Researcher: The target is an acylphosphatase from Bacillales, and the binder is a 118-residue nanobody.

Target sequence: MIKQHIVVHGKVQGVGFRNFTLAEARKLGIKGWVRNKANGTVEIEAEGTEKKMGHFLDSIAEGSKFSKVQNLDISEIDAVQHKGTFEVKY

Starting design: QVQLQESGGGLVQAGGSLRLSCTTSGFTSSFAILSWFRQAPGEEREFVGRILNVDDITRYADSVKGRFTISRDNAKNTFYLQMNSLKTEDTAVYYCAALDIRNAKWYWGQGTQVTVSS

Predicted structure:
């Protein structure tokens, strides 16, 4: 299991990106959460197998129909706070 | 230690073709996102395209779709950028990069110059 903190830069707020992220995570079996940050970025904590995480990151980097993802800042973390699913966090 | 080395850059006339290679070594995971980026003088680094090394799923920037193709050869630990129908605006230093999925680290080559003359 891989545990990552991801910060998504670009046109990613107010364009359905959090719901897109939720749908992709649940489809792939990724656990964790996504939220908007005050600085205009989207923040994600995600946990999954290497293969699932690779597909998840590819989907996030491609983004939703109305979003424009410019950059992903990714780092390894010790724990992901979740209750066995993926949620939007406010 | 992960290392990436680009090769194949050079001078080419507009409308021409060029193939870049990126040789990789030292990954801790068999899962990586293998990417090409470019940077023209005075501009920010720009995404060109990527390939998932397990499924060969590829993605491209709109500016290069239909002209550029990414492929890989696992036996040689190498992935490629085939650039066709080159334009003067494709002139840049091209970087290969890899995200090692397990340790969440990006690794970068040193870059190779591509110059497209009119």
């Amino acid at each position: 299991m891989i545990k990552q903190h991801i910060v998504v830069h670009g046109k990613v707020q107010g364009v359905g990106f959090r719901n897109f992220t939720l749908a992709e995570a649940r489809k792939l079996g990724i656990k964790g959460w996504v939220r908007n940050k005050a600085n205009g970025t989207v923040e994600i904590e995600a946990e999954g197998t290497e293969k699932k995480m690779g597909h998840f990151l590819d989907s996030i980097a491609e983004g939703s129909k109305f979003s424009k993802v410019q950059n992903l800042d990714i780092s390894e973390i010790d724990a992901v706070q979740h209750k066995g699913t993926f949620e939007v966090k406010y | 230690q992960v290392q990436l080395q680009e090769s194949g850059g050079g001078l080419v006339q507009a409308g021409g073709s060029l193939r870049l290679s990126c040789t990789t070594s030292g990954f801790t995971s068999s899962f990586a996102i293998l990417s090409w980026f470019r940077q023209a003088p005075g501009e920010e680094r720009e995404f060109v395209g990527r390939i998932l090394n397990v499924d060969d799923i590829t993605r491209y920037a709109d500016s290069v779709k239909g002209r550029f193709t990414i492929s890989r050869d696992n036996a040689k630990n190498t992935f490629y950028l085939q650039m066709n129908s080159l334009k003067t605006e494709d002139t840049a230093v091209y970087y290969c990069a890899a995200l090692d999925i397990r340790n969440a680290k990006w690794y970068w080559g040193q870059g190779t110059q591509v110059t497209v003359s009119s």

How does the nanobody sit?

Modeller: Every structure here is predicted, and every effect reflects a computed interface score rather than a measurement. Numbering runs sequentially along each chain, not by an antibody scheme.

The binding loops, or CDRs, cover a target helix and its neighbouring strands. In CDR1, Ser29 and Phe31 meet the helix at Glu50. In CDR2, Arg50 and Arg59 face the target's acidic Asp58 and Glu62, while Leu52 and Asp55 reach its His55. In CDR3, Ile101 and Arg102 lie against the helix, and Leu99 and Ala104 rest on the strands around target Ile74.

Researcher: What happens with Arg59 to Gln, Ile101 to Trp and Ala104 to Leu together?

Modeller: That mutant scores far below the start, which remains the working design. Originally, Arg59 forms a salt bridge with target Asp58, Ile101 fits against the helix, and Ala104 lies close to the strands. The mutant cannot be placed reliably. Lost charge and crowding are both plausible causes, but no single change can be blamed.

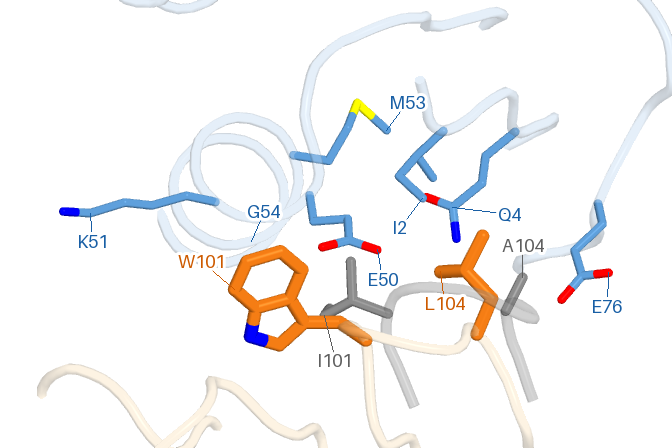
Ile101 to Trp and Ala104 to Leu, with old side chains gray, new ones orange, and target residues including Gln4, Met53 and Glu76 blue. These views use one predicted model apiece and draw its polar contacts as dashes; the text follows the consensus of the predictions, so the two can differ.

Researcher: And Val54 to Phe, Ile101 to Thr and Asn103 to Lys?

Modeller: This combination ranks better and becomes the working design. In CDR2, Val54 has no consistent partner, whereas Phe54 lies across target Lys51, Gly54 and His55. Thr101 keeps the backbone hydrogen bond to target Gln4 but loses isoleucine's packing, and position 103 only grazes target Glu76 either way. Binder Ile33 also gains contact with target Asp58. The ring may supply the benefit, though this mutant does not isolate it.

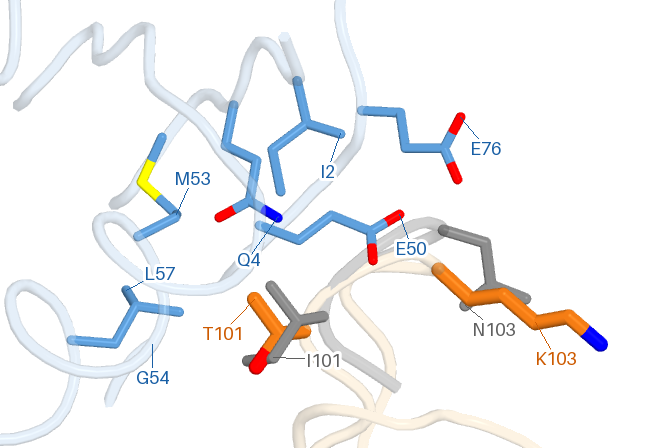
Ile101 to Thr and Asn103 to Lys, near target Gln4, Met53 and Glu76.

Researcher: What about Arg102 to Ser in CDR3?

Modeller: The modelled interaction gets stronger, so serine is carried forward. Arginine's salt bridge to target Glu50 gives way to a hydrogen bond, with packing retained, and binder Trp106 gains a hydrogen bond to the backbone of target Leu72. Perhaps the shorter side chain lets the loop settle more comfortably.

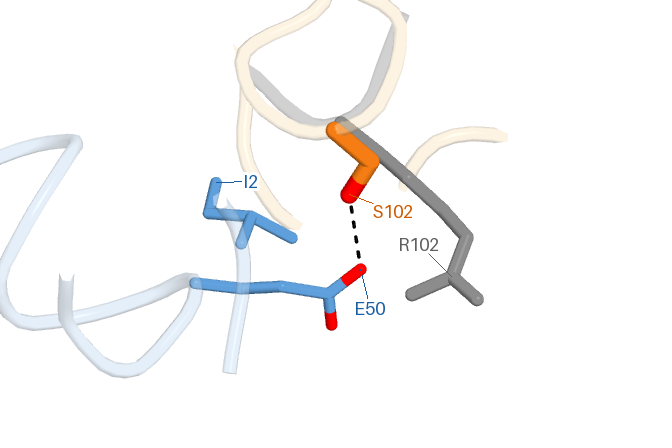
Arg102 to Ser, beside target Ile2 and Glu50.

Researcher: How does Ile33 to Trp in CDR1 fare?

Modeller: By the score it is far inferior, and Ile33 stays. Isoleucine nestles against target Leu57 and Asp58, while the tryptophan mutant has no dependable predicted arrangement. The large indole probably exceeds the room beside the helix.

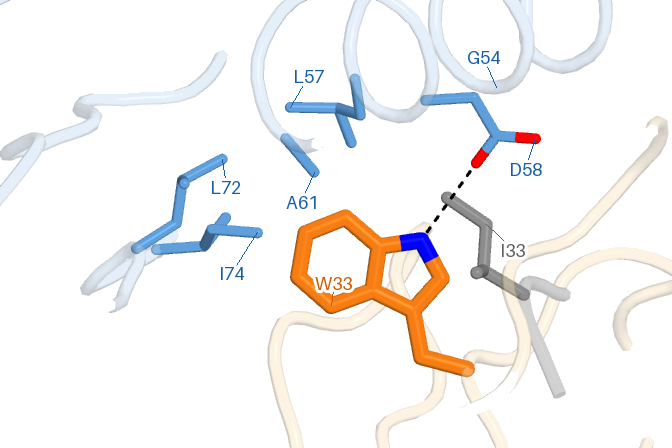
Ile33 to Trp, with target Leu57, Asp58 and Ala61.

Researcher: What does Arg50 to Asn do in CDR2?

Modeller: It ranks worse and is dropped. Arg50 forms salt bridges with target Asp58 and Glu62, hydrogen-bonds to the Asp58 backbone and leans on target Ala61. Asparagine offers only a hydrogen bond to Asp58, and binder Arg59 loses its packing there too. A short, neutral amide seems a poor substitute for a long cation spanning both acids.

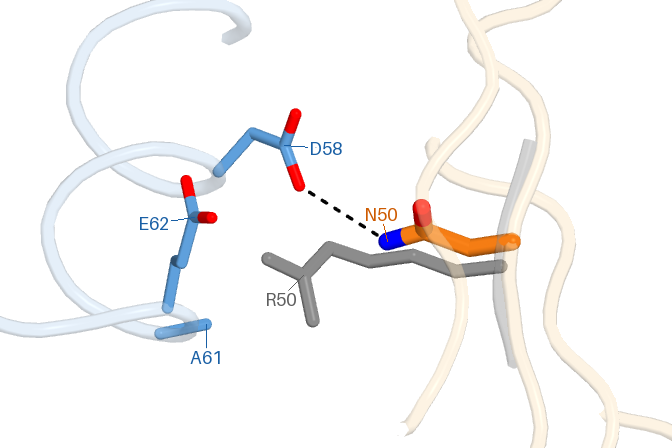
Arg50 to Asn, facing target Asp58, Ala61 and Glu62.

Researcher: And Arg59 to Gly in the same loop?

Modeller: The mutant falls far below the working design, so arginine is retained. Glycine removes the side chain that rests against target Asp58 and pairs with its charge, and the docking becomes uncertain. That suggests an important anchor, although extra backbone flexibility could also contribute.

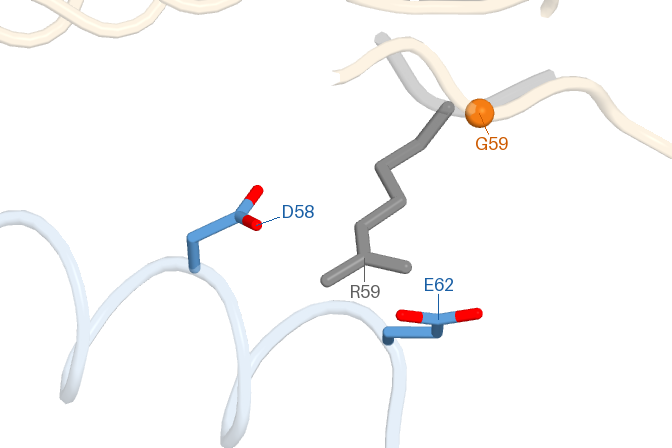
Arg59 to Gly, near target Asp58 and Glu62.

Researcher: What comes of Ser102 to His?

Modeller: The modelled interaction gets much weaker, and serine stays. Both residues touch target Glu50 and hydrogen-bond to it, so the contacts do not explain the difference.

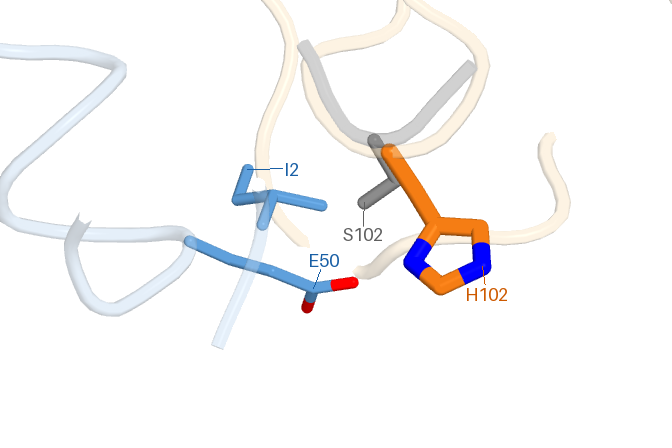
Ser102 to His, alongside target Ile2 and Glu50.

Researcher: Suppose Ile33 to Leu, Thr101 to Ile and Ser102 to Arg come together?

Modeller: They score about level with the working design, which is unchanged. Leu33 keeps isoleucine's contacts with target Leu57 and Asp58. Thr101 by now touches target Met53, and Ile101 adds the target's Glu50 and Leu57, while Arg102 restores the Glu50 salt bridge. Elsewhere, binder Phe31 loses its contacts, Leu52 switches partners along the helix, and Phe54 reaches target Glu50. Gains and losses may cancel.

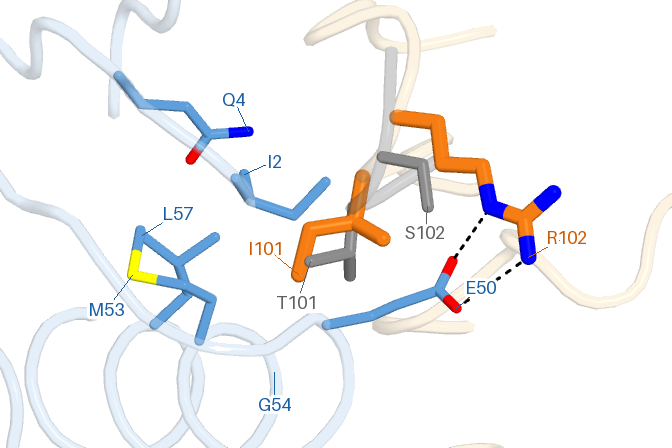
Thr101 to Ile and Ser102 to Arg, with target Gln4, Glu50, Met53 and Leu57.

Researcher: What about Arg50 to His, Leu52 to Trp and Arg59 to Ile, all in CDR2?

Modeller: This mutant ranks far worse and is set aside. All three original residues contact target Asp58, and without them no convincing complex emerges. Removing both arginines is a likely cause, given the single changes at those positions. The effect of Trp52 cannot be separated out.

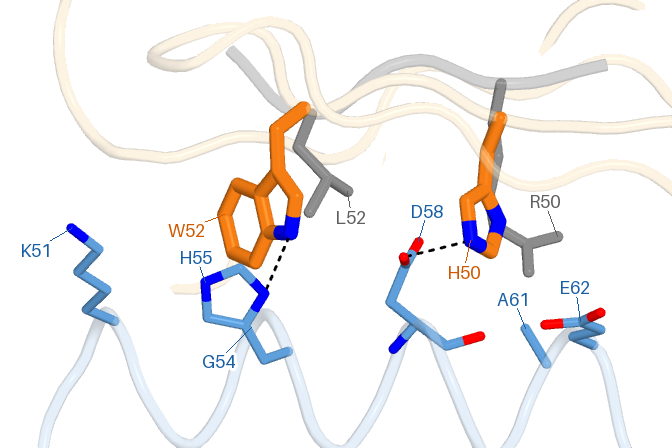
Arg50 to His and Leu52 to Trp, near target His55, Asp58 and Glu62.

Researcher: How does Trp106 to Thr in CDR3 compare?

Modeller: The score is essentially unchanged, and the working design keeps tryptophan. Threonine loses the hydrogen bond to the backbone of target Leu72 and finds no lasting contact of its own. That bond apparently contributes little.

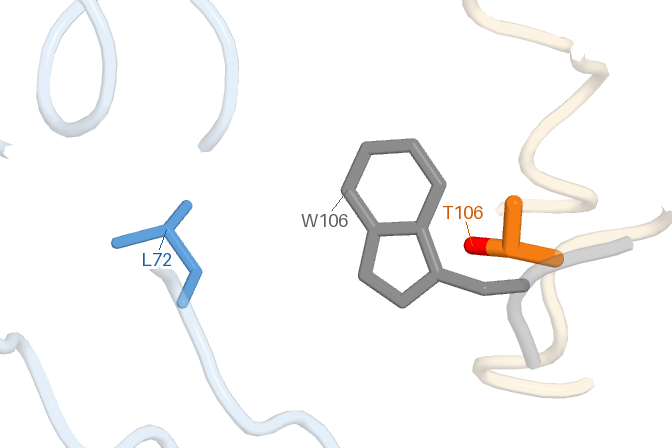
Trp106 to Thr, beside target Leu72.

Researcher: And Phe31 to Ile in CDR1?

Modeller: Isoleucine scores far below phenylalanine, which stays. The ring lies against target Glu50 and Lys51, and without it the binder's placement is unreliable. Charged side chains have hydrocarbon stems, which a broad aromatic face may cover better than a branched side chain can.

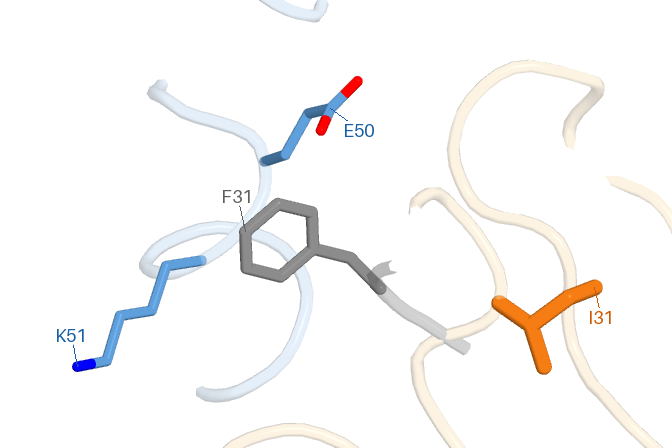
Phe31 to Ile, next to target Glu50 and Lys51.

Researcher: What follows from Asp55 to Ser in CDR2?

Modeller: The modelled interaction weakens, so the change is not kept. Asp55 hydrogen-bonds to target His55, whereas serine bonds to target Asp58 in a shifted pose. Binder Arg50 gains bonds to the backbone of target Ala61 and Val69, but Phe31 loses target Glu50 and Lys51, and Ile33 loses target Leu57. The new bonds seem not to repay the lost packing.

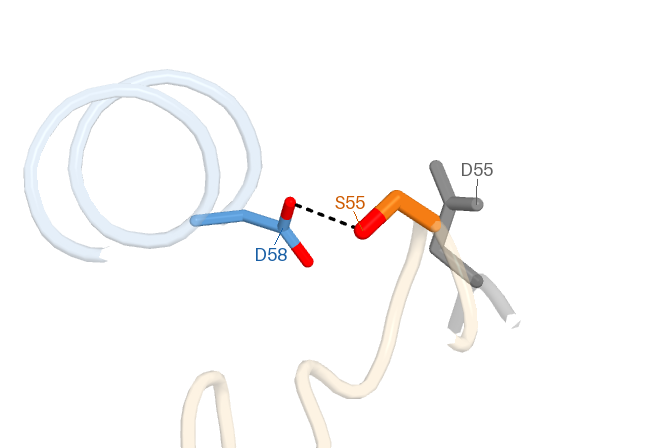
Asp55 to Ser near target Asp58, with the old binder laid onto the new pose.

Researcher: What about Lys103 to Arg in CDR3?

Modeller: The two rank about equally, and lysine remains. Each is positively charged and only brushes target Glu76, consistent with a peripheral position.

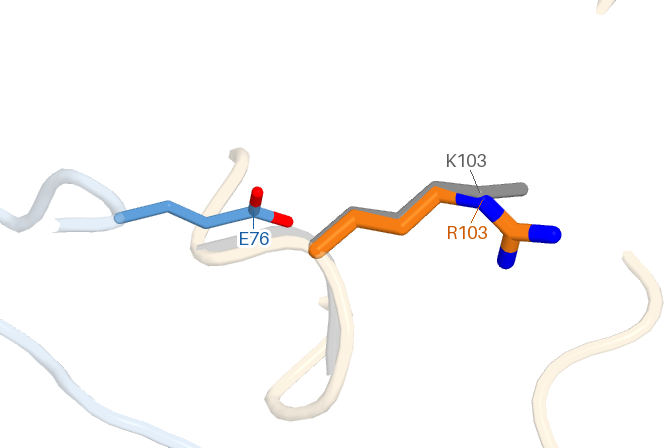
Lys103 to Arg, beside target Glu76.

Researcher: And Thr101 to Val?

Modeller: Valine is superior by the score and joins the working design. It preserves the backbone hydrogen bond to target Gln4 and extends the packing from target Met53 to Gly54 and Leu57. Valine has nearly threonine's shape, with a methyl replacing the hydroxyl, which probably suits this nonpolar patch better.

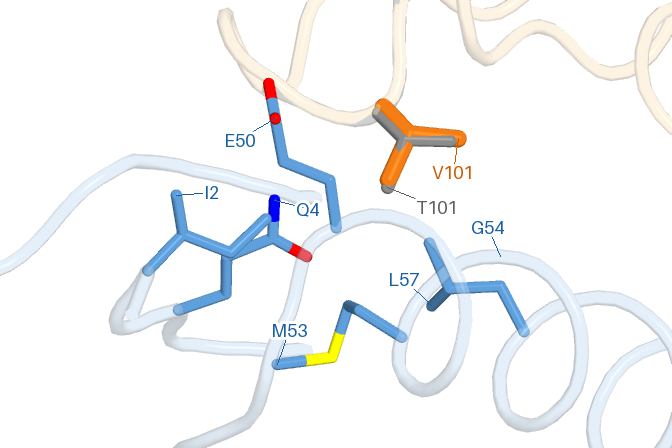
Thr101 to Val, with target Gln4, Met53, Gly54 and Leu57.

Researcher: How does Phe54 to Leu fare?

Modeller: It scores below the working design, so Phe54 stays. The ring covers target Lys51, Gly54 and His55, while leucine makes no persistent contact. Binder Phe31 gains contact with target Gly54, but Ser102 loses its hydrogen bond to target Glu50. Since valine also fails to engage here, an aromatic ring may be what reaches the helix surface left open by glycine.

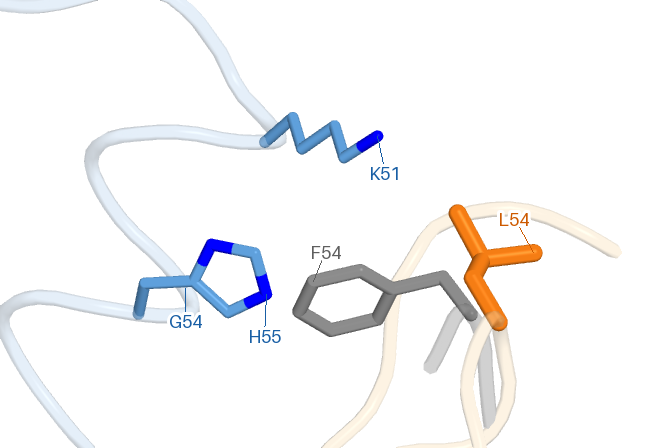
Phe54 to Leu, facing target Lys51, Gly54 and His55.

Researcher: What does Asp55 to Thr do?

Modeller: The mutant is inferior by the score, and aspartate is kept. The bond to target His55 disappears, threonine only skims target Asp58, and the binder shifts. CDR1 makes new contacts through Ser30, Ala32 and Ile33, but loses the same packing as with serine. Both replacements move the pose, suggesting that Asp55 helps hold the binder in register along the helix.

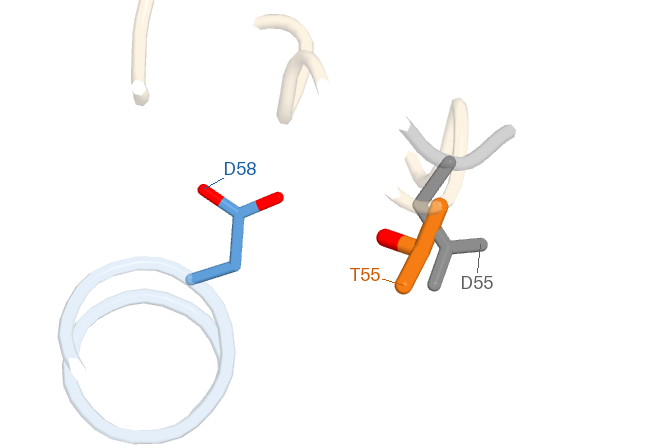
Asp55 to Thr near target Asp58, with the old binder superimposed on the new pose.

Researcher: And Ile57 to Leu, Leu99 to Trp and Val101 to Thr together?

Modeller: They rank far worse, and none is carried forward. In the working design, Ile57 in CDR2 lightly touches target His55 and Asp58, Leu99 rests on target Ile74, and Val101 covers the nonpolar patch. The mutant yields no trustworthy pose. Threonine already ranks below valine at 101, and Trp99 may crowd the strand, but their shares of the loss are unresolved.

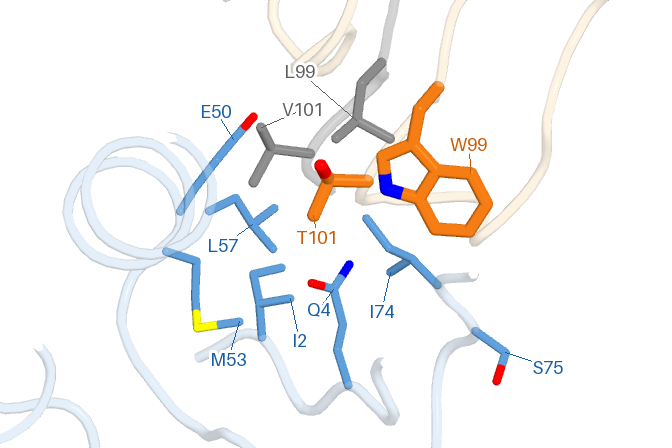
Val101 to Thr and Leu99 to Trp, with target Gln4, Met53, Leu57 and Ile74.

Researcher: Which design ranks best overall?

Modeller: The one that differs from the start by Val54 to Phe, Ile101 to Val, Arg102 to Ser and Asn103 to Lys. It scores far above the starting design, and its interface is predicted with confidence.

Final design: QVQLQESGGGLVQAGGSLRLSCTTSGFTSSFAILSWFRQAPGEEREFVGRILNFDDITRYADSVKGRFTISRDNAKNTFYLQMNSLKTEDTAVYYCAALDVSKAKWYWGQGTQVTVSS

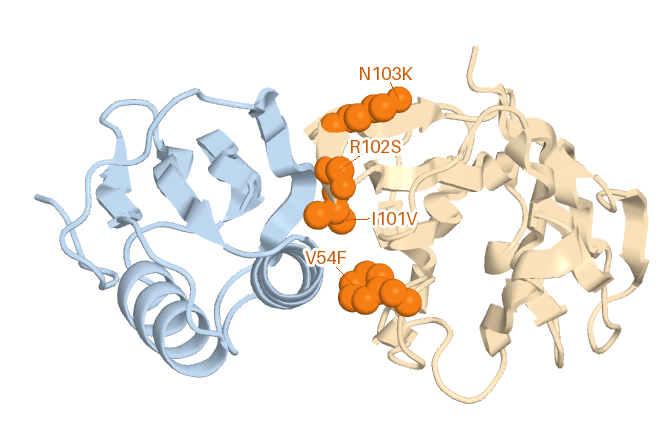
The whole final complex, with the target pale blue, the binder pale orange, and side chains that differ from the start as orange spheres.

Researcher: So what does this target want from a binder?

Modeller: The predictions favor arginines at binder positions 50 and 59, facing the helix's Asp58 and Glu62, and aspartate at 55 to meet target His55. They favor phenylalanines at 31 and 54 to cover the helix from Glu50 to His55. In CDR3, they prefer nonpolar valine to threonine at 101, where the backbone bonds to target Gln4, and small, polar serine at 102 beside target Glu50. Position 33 suits a medium aliphatic side chain, while 103 and 106 tolerate the replacements tried.

They argue against removing either arginine, trading either phenylalanine for an aliphatic residue, or placing serine or threonine at 55, tryptophan at 33 or histidine at 102. Extra bulk at 52, 99, 101 and 104 is also suspect, though that evidence comes only from combined changes.